# Nanobody design against UPF0235 protein FJW79_00780

The target is UPF0235 protein FJW79_00780 from Actinomycetota, possibly a single domain of it.

Target sequence: MAGMALPPEVVAPHPDGVVVTVWVVPGASRDEVVGRHGGALRVRVTAPADGGRANRAAAALVARALGGEGGTVISGRASRRKRVVVAGVSAAAAAMRLQSVIGDG

Starting nanobody, numbered sequentially: QVQLQESGGGLVQPGGSLRLSCAASGDVSSIKILGWYRQSPGKQRELVATITSGGSTGHVYSVKGRFTISRENAKNAWYLQMNSLKPEDTGVYYCHALDRGNRESWGQGTQVTVSS

Predicted complex (target, then binder):
């Protein structure tokens, strides 16, 4: 990162709450938010990469990390790069929580 | 609930400096994260900087090295020191607090105009 570049916003407003761009690593030893992967939030889940299990685990992990009520994958279900809608949290609150987890890097 | 009020905005030339203040009242001890946001005309509010109740800070890349968020516990006040201001920094700056119950409070905003 050049330091002067506009960093990508991982979290954006959505009518149902916020939408988060995530990069999902399935089959990990534990569920965790790791940091950034390009313009996405990097997450690891223990669930395998088959069907909807990794998707549901990633959505739930992201919702908990942002203090939301629940999460739903709305795109990228067959891809590591996914978009997750998180209900019950504003974009402002989600951005603050995310920035506090990532920090100044 | 917490009430927030910003001050310190104004008109400044490019390269100049301003310090914004956010004064808090009410249940101030419940604040876990405070942030500064800005909004340019026609755009969505965007995060600028955060500070946790523990004192950890974060700044977005576009302001890192130029802006510094800080707090003064004795006065229930938070600050955004803005140096090397650019026309792109023009906007309304808002103080925003998230409490331990995830309730949000916003100030009414203070205008910053960077213009030659």
């Amino acid at each position: 990162m050049a330091g002067m570049a506009l960093p990508p916003e991982v979290v954006a407003p959505h009518p149902d709450g916020v939408v988060v761009t995530v990069w999902v690593v399935p089959g990990a030893s534990r569920d965790e938010v790791v940091g950034r992967h390009g313009g996405a939030l990097r997450v690891r889940v223990t669930a395998p990469a088959d069907g909807g299990r990794a998707n549901r685990a990633a959505a739930a992990l992201v919702a908990r990390a942002l203090g939301g009520e629940g999460g739903t994958v709305i795109s990228g279900r067959a891809s590591r790069r996914k978009r997750v809608v998180v209900a019950g949290v504003s974009a402002a609150a989600a951005a603050m929580r995310l920035q506090s987890v990532i920090g100044d890097g | 609930q917490v009430q927030l009020q910003e001050s310190g905005g104004g008109l400044v030339q490019p390269g100049g400096s301003l310090r914004l203040s956010c004064a808090a009242s009410g249940d101030v001890s419940s604040i876990k994260i405070l942030g500064w946001y800005r909004q340019s005309p026609g755009k969505q509010r965007e995060l600028v900087a955060t500070i946790t109740s523990g004192g950890s800070t974060g700044h977005v890349y576009s302001v890192k090295g130029r802006f510094t968020i800080s707090r003064e516990n004795a006065k229930n006040a938070w600050y955004l020191q803005m140096n090397s201001l650019k026309p792109e920094d023009t906007g309304v700056y808002y103080c925003h607090a998230l409490d331990r119950g995830n309730r949000e409070s916003w100030g009414q905003g203070t205008q910053v105009t960077v213009s030659s």

All structures and binding effects described here are computed; none has been measured.

## Round 1

The starting nanobody, the first reference, receives three substitutions: L to F at position 34, G to P at 35 and E to F at 104. L34 and G35 graze target M96, while E104 hydrogen-bonds to target S90. The variant is predicted to bind less avidly than the reference. It has no reliable pose, and the cost cannot be assigned to one substitution.

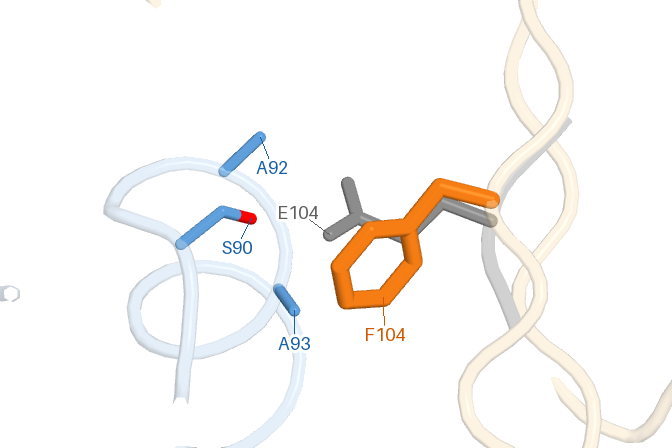
E to F at position 104, overlaid on the reference pose near target S90, A92 and A93, with the old side chain gray, the new one orange and target residues blue. Each close-up shows one of several predicted models, with close polar atoms joined by dashes; the text goes by what most predictions agree on, which may be fewer bonds.

## Round 2

The substitutions are I to F at position 33, T to S at 57 and G to A at 58. I33 rests against target M96 and R97; T57 and G58 brush target D104, and G58 also Q99. Bearing all three, the binder is expected to bind less strongly. Its placement is uncertain, so contacts offer no explanation.

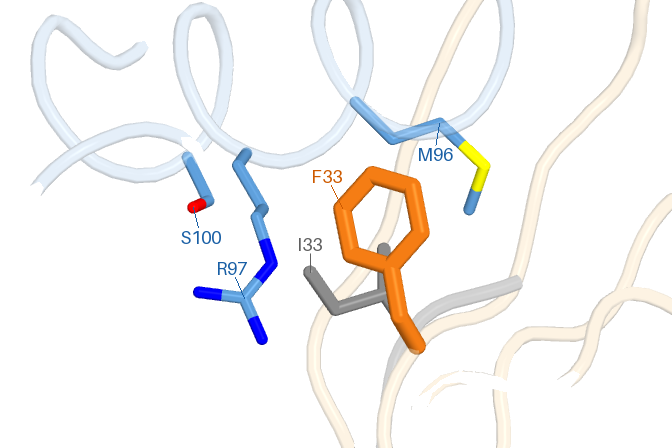
I to F at position 33, overlaid on the reference pose near target M96, R97 and S100.

## Round 3

E to M at position 104 alone replaces the hydrogen-bond partner of target S90. The computed consequence for complex formation is a loss. No dependable pose emerges, but methionine, like phenylalanine, is a poor stand-in for a carboxylate, suggesting that this polar contact matters.

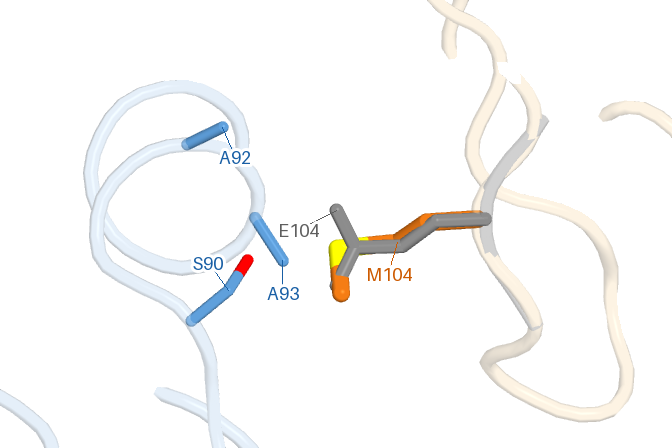
E to M at position 104, overlaid on the reference pose near target S90, A92 and A93.

## Round 4

I to T at position 33 changes the side chain lying against target M96 and R97. The variant is a worse predicted binder than the reference, and it finds no convincing pose. Threonine keeps the branching but is smaller and polar, so it may cover these target side chains less well.

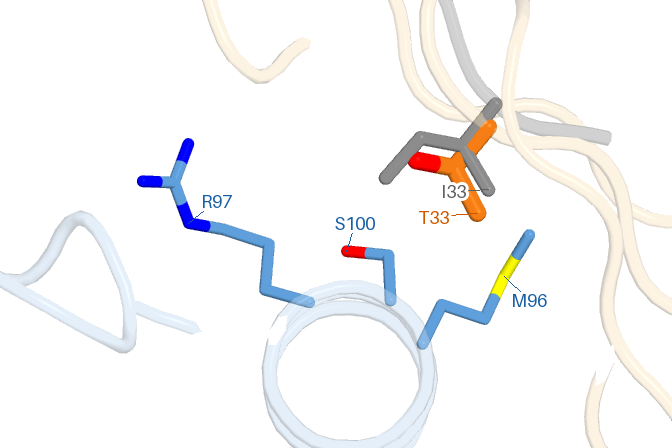
I to T at position 33, with target M96, R97 and S100.

## Round 5

I to P at position 33 alters the same contact with target M96 and R97. Placed in the reference, it shifts predicted binding unfavorably. The pose is again unresolved; proline may lack isoleucine's reach or distort CDR1.

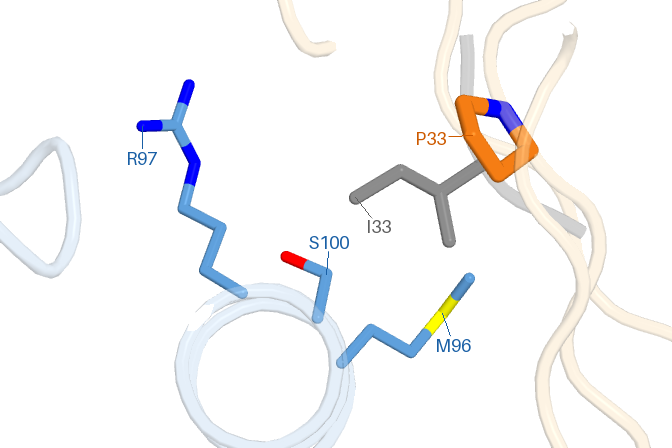
I to P at position 33, overlaid on the reference pose near target M96, R97 and S100.

## Round 6

This round combines K to N at position 32, H to V at 96 and N to K at 102. K32 sits near the like-charged target R97, H96 contacts target A92 and M96, and N102 hydrogen-bonds to target R97. The variant should, by prediction, bind far more avidly, and it becomes the reference.

N32 only skims target R97, V96 lies against target M96, and K102 meets target G67, hydrogen-bonding to its backbone. Binder H59 gains a hydrogen bond to target D104. Relief of charge repulsion and a more hydrophobic neighbor for the methionine are plausible causes, though neither is isolated.

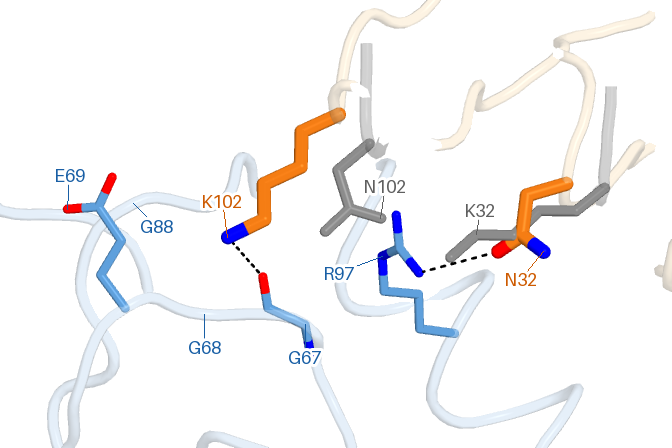
N to K at position 102 and K to N at 32, with target G67, G68, E69, G88 and R97.

## Round 7

The substitutions are L to H at position 34, G to N at 58 and L to Y at 98. L34 grazes target M96, G58 skirts target Q99, G103 and D104, and L98 nestles against target A93, M96 and R97. With these, the binder is modelled to bind far less strongly. No trustworthy pose results. Tyrosine may crowd the target helix, but the other substitutions could contribute.

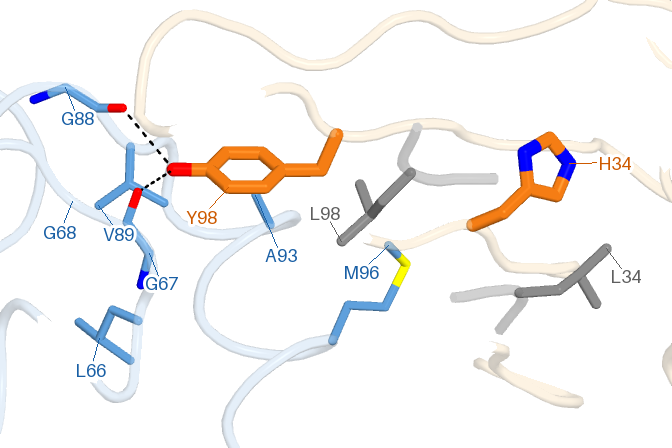
L to Y at position 98 and L to H at 34, with target L66, G67, G68, G88, V89, A93 and M96.

## Round 8

L to R at position 34 puts a charge where leucine makes only glancing contact with target M96. This makes essentially no difference to predicted complex formation, and the reference stays. R34 is equally peripheral, suggesting that this side chain contributes little to the interface.

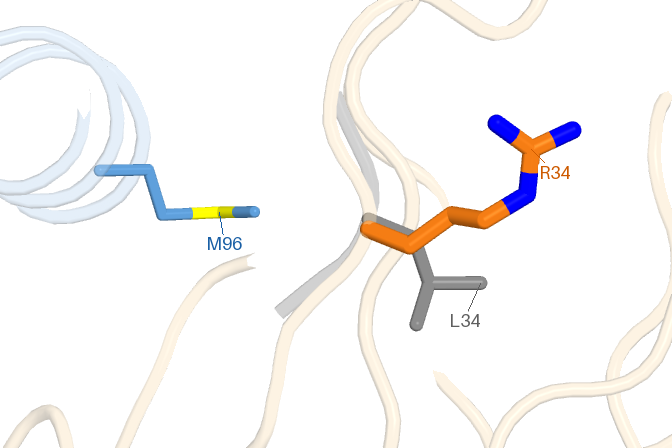
L to R at position 34, with target M96.

## Round 9

G to L at position 35 adds a side chain where glycine just reaches target M96. The variant is a far worse predicted binder than the reference. It has no credible pose. The space beside glycine is probably needed for the target methionine or for the nanobody's own packing.

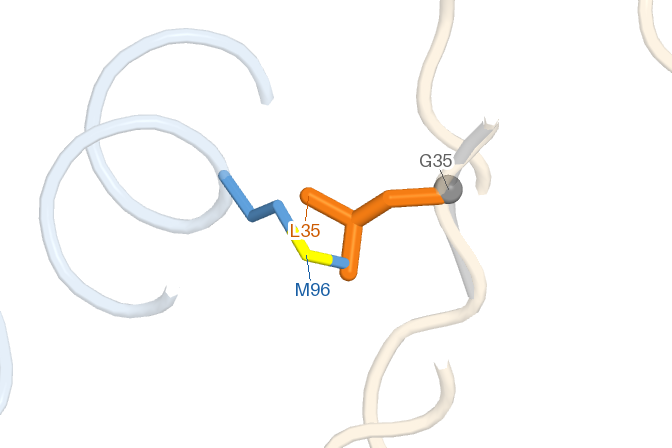
G to L at position 35, overlaid on the reference pose near target M96.

## Round 10

Here I to Y at position 33 joins G to R at 58 and K to R at 102. I33 contacts target R97, G58 skirts target Q99, G103 and D104, and K102 lies against target G67 and bonds to its backbone. Together, the substitutions move predicted binding in an unfavorable direction.

Y33 touches target R97 and S100, R58 meets target Q99 and G103, and R102 keeps the G67 bond. However, binder T50 loses contact with target Q99, and binder T57 and H59 lose hydrogen bonds to target D104. The added bulk may displace CDR2 from the target's tail, though no single substitution can be blamed.

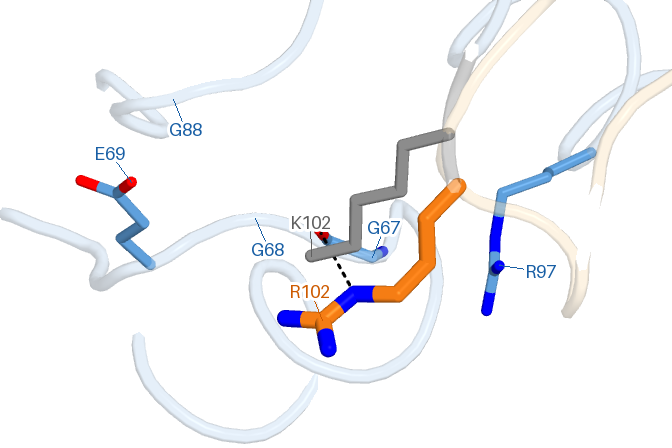
K to R at position 102, with target G67, G68, E69, G88 and R97.

## Round 11

L to Q at position 34 places a neutral polar group at the marginal contact with target M96. The variant is expected to bind about as avidly as the reference, which is retained. Q34 also only grazes the methionine, consistent with a permissive position.

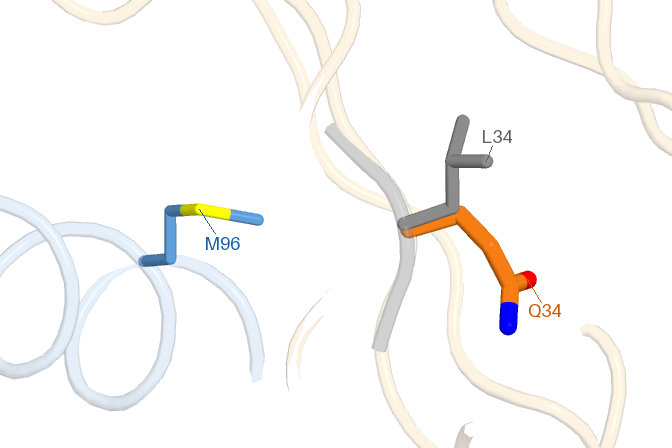
L to Q at position 34, with target M96.

## Round 12

S to K at position 56 lengthens a CDR2 residue that has no steady target contact. Bearing it, the binder is predicted to bind more strongly and becomes the reference.

K56 hydrogen-bonds to the backbone of target S100 and V101, and binder T57 gains a backbone-to-backbone bond with target D104. These target residues end a helix, where exposed carbonyls welcome a positive charge. Lysine probably reaches them where serine cannot.

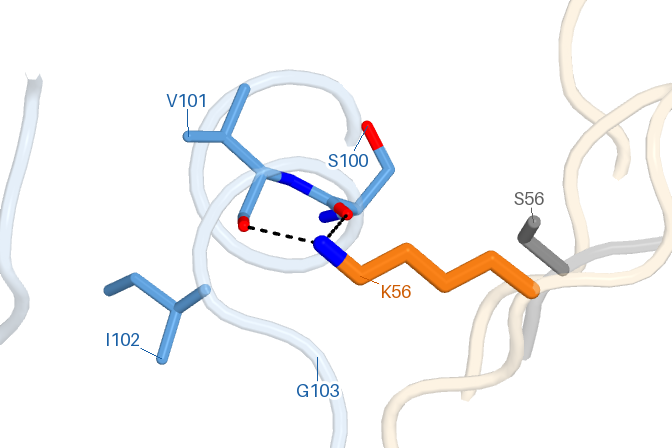
S to K at position 56, with target S100, V101, I102 and G103.

## Round 13

K to N at position 102 restores the starting residue. In the reference, K102 contacts target G67, bonds to its backbone and forms a salt bridge with target E69. The computed effect on complex formation is a gain, and the substitution is carried forward.

N102 hydrogen-bonds to target R97 and the backbone of L66 and G67, and touches target A93. Binder N32 also gains a bond to target R97. A short amide that both donates and accepts hydrogen bonds seems to suit this site better than a long cation, even without the salt bridge. The gain in round 6 therefore probably came from position 32, position 96 or both.

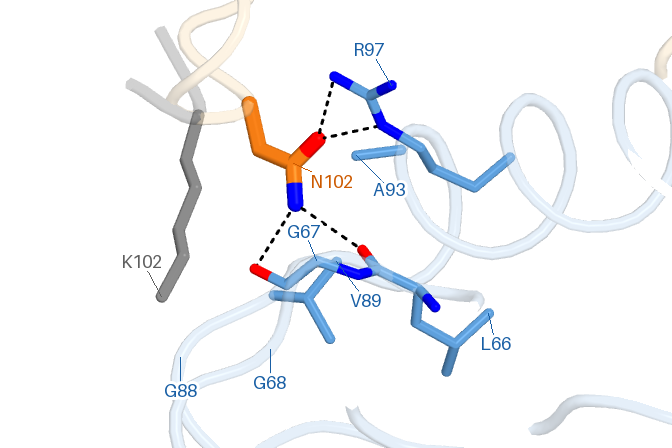
K to N at position 102, with target L66, G67, G68, G88, V89, A93 and R97.

## Round 14

L to F at position 34, now made alone, changes the residue brushing target M96. The variant is about as good a predicted binder as the reference and is not adopted. F34 remains at the fringe. This points to position 35 or 104 for the loss in round 1, although the background has since changed.

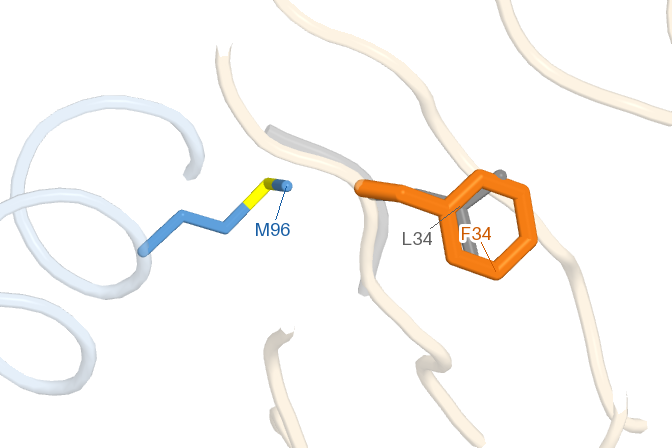
L to F at position 34, with target M96.

## Round 15

L to V at position 98 shortens a side chain resting on target A93 and M96. It leaves predicted binding about where it was, so the reference stands.

V98 keeps both contacts, and binder I33 now reaches target M96. Binder N102 trades its contact with target A93 for one with V89 and a bond to the G88 backbone. A smaller aliphatic residue apparently suffices.

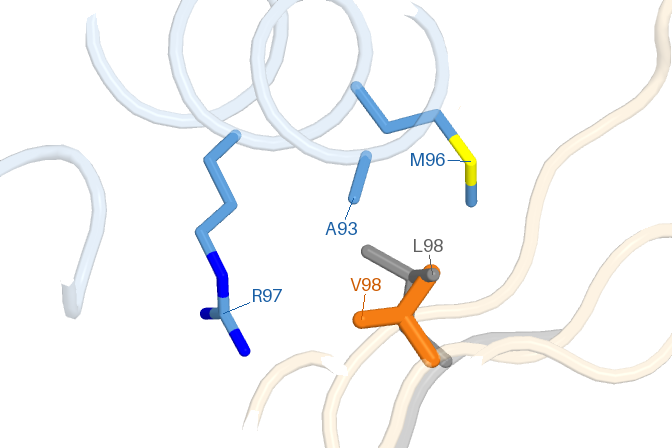
L to V at position 98, with target A93, M96 and R97.

## Round 16

L to P at position 98 puts a ring at the same contact with target A93 and M96. The variant is predicted to bind far less avidly than the reference.

P98 retains both contacts, and binder I33 and N102 add contacts with target M96 and V89, respectively. However, binder N32 and the D99 backbone lose hydrogen bonds to target R97, and binder N102 loses its bond to target L66. Since valine is tolerated, the likely cause is proline's constraint on the CDR3 backbone rather than its size.

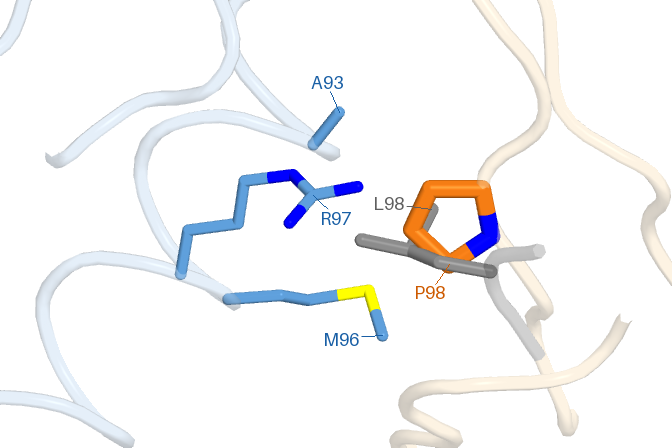
L to P at position 98, with target A93, M96 and R97.

## The best design and what the target favors

The best design comes from round 13 and carries K to N at position 32, S to K at 56 and H to V at 96. It is predicted to bind far better than the start, with a confidently modelled interface.

Final sequence: QVQLQESGGGLVQPGGSLRLSCAASGDVSSINILGWYRQSPGKQRELVATITSGGKTGHVYSVKGRFTISRENAKNAWYLQMNSLKPEDTGVYYCVALDRGNRESWGQGTQVTVSS

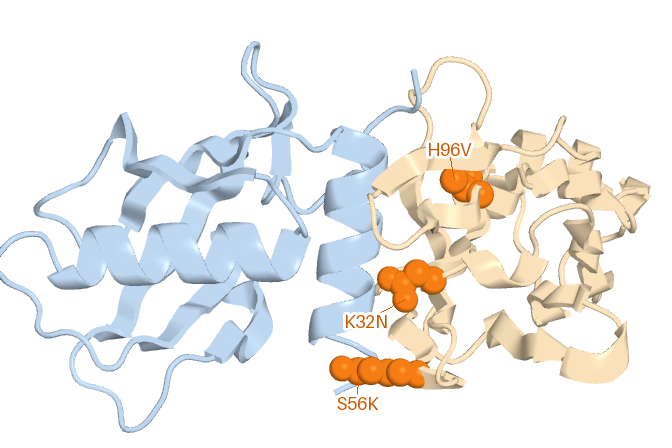
The final complex, with the target pale blue, the binder pale orange and side chains that differ from the start as orange spheres.

The predictions favor hydrophobic cover for the target helix around A92, A93, A95 and M96, supplied by binder Y37, L47, T50, V96 and leucine or valine at 98. Around target R97, they favor isoleucine at binder position 33 and neutral hydrogen-bond partners: N32, N102 and the D99 backbone.

At the edges, the predictions favor polar anchors. Binder E104 bonds to target S90, K56 caps the helix at target S100 and V101, and binder T57, H59 and K64 hold target D104.

Binder position 34 accepts varied side chains without predicted gain. The predictions argue against bulk at 35, proline at 33 or 98, threonine at 33 and a hydrophobic residue at 104. More tentatively, they disfavor positive charge at 32 or 102, aromatics at 33 or 98, and replacing G58.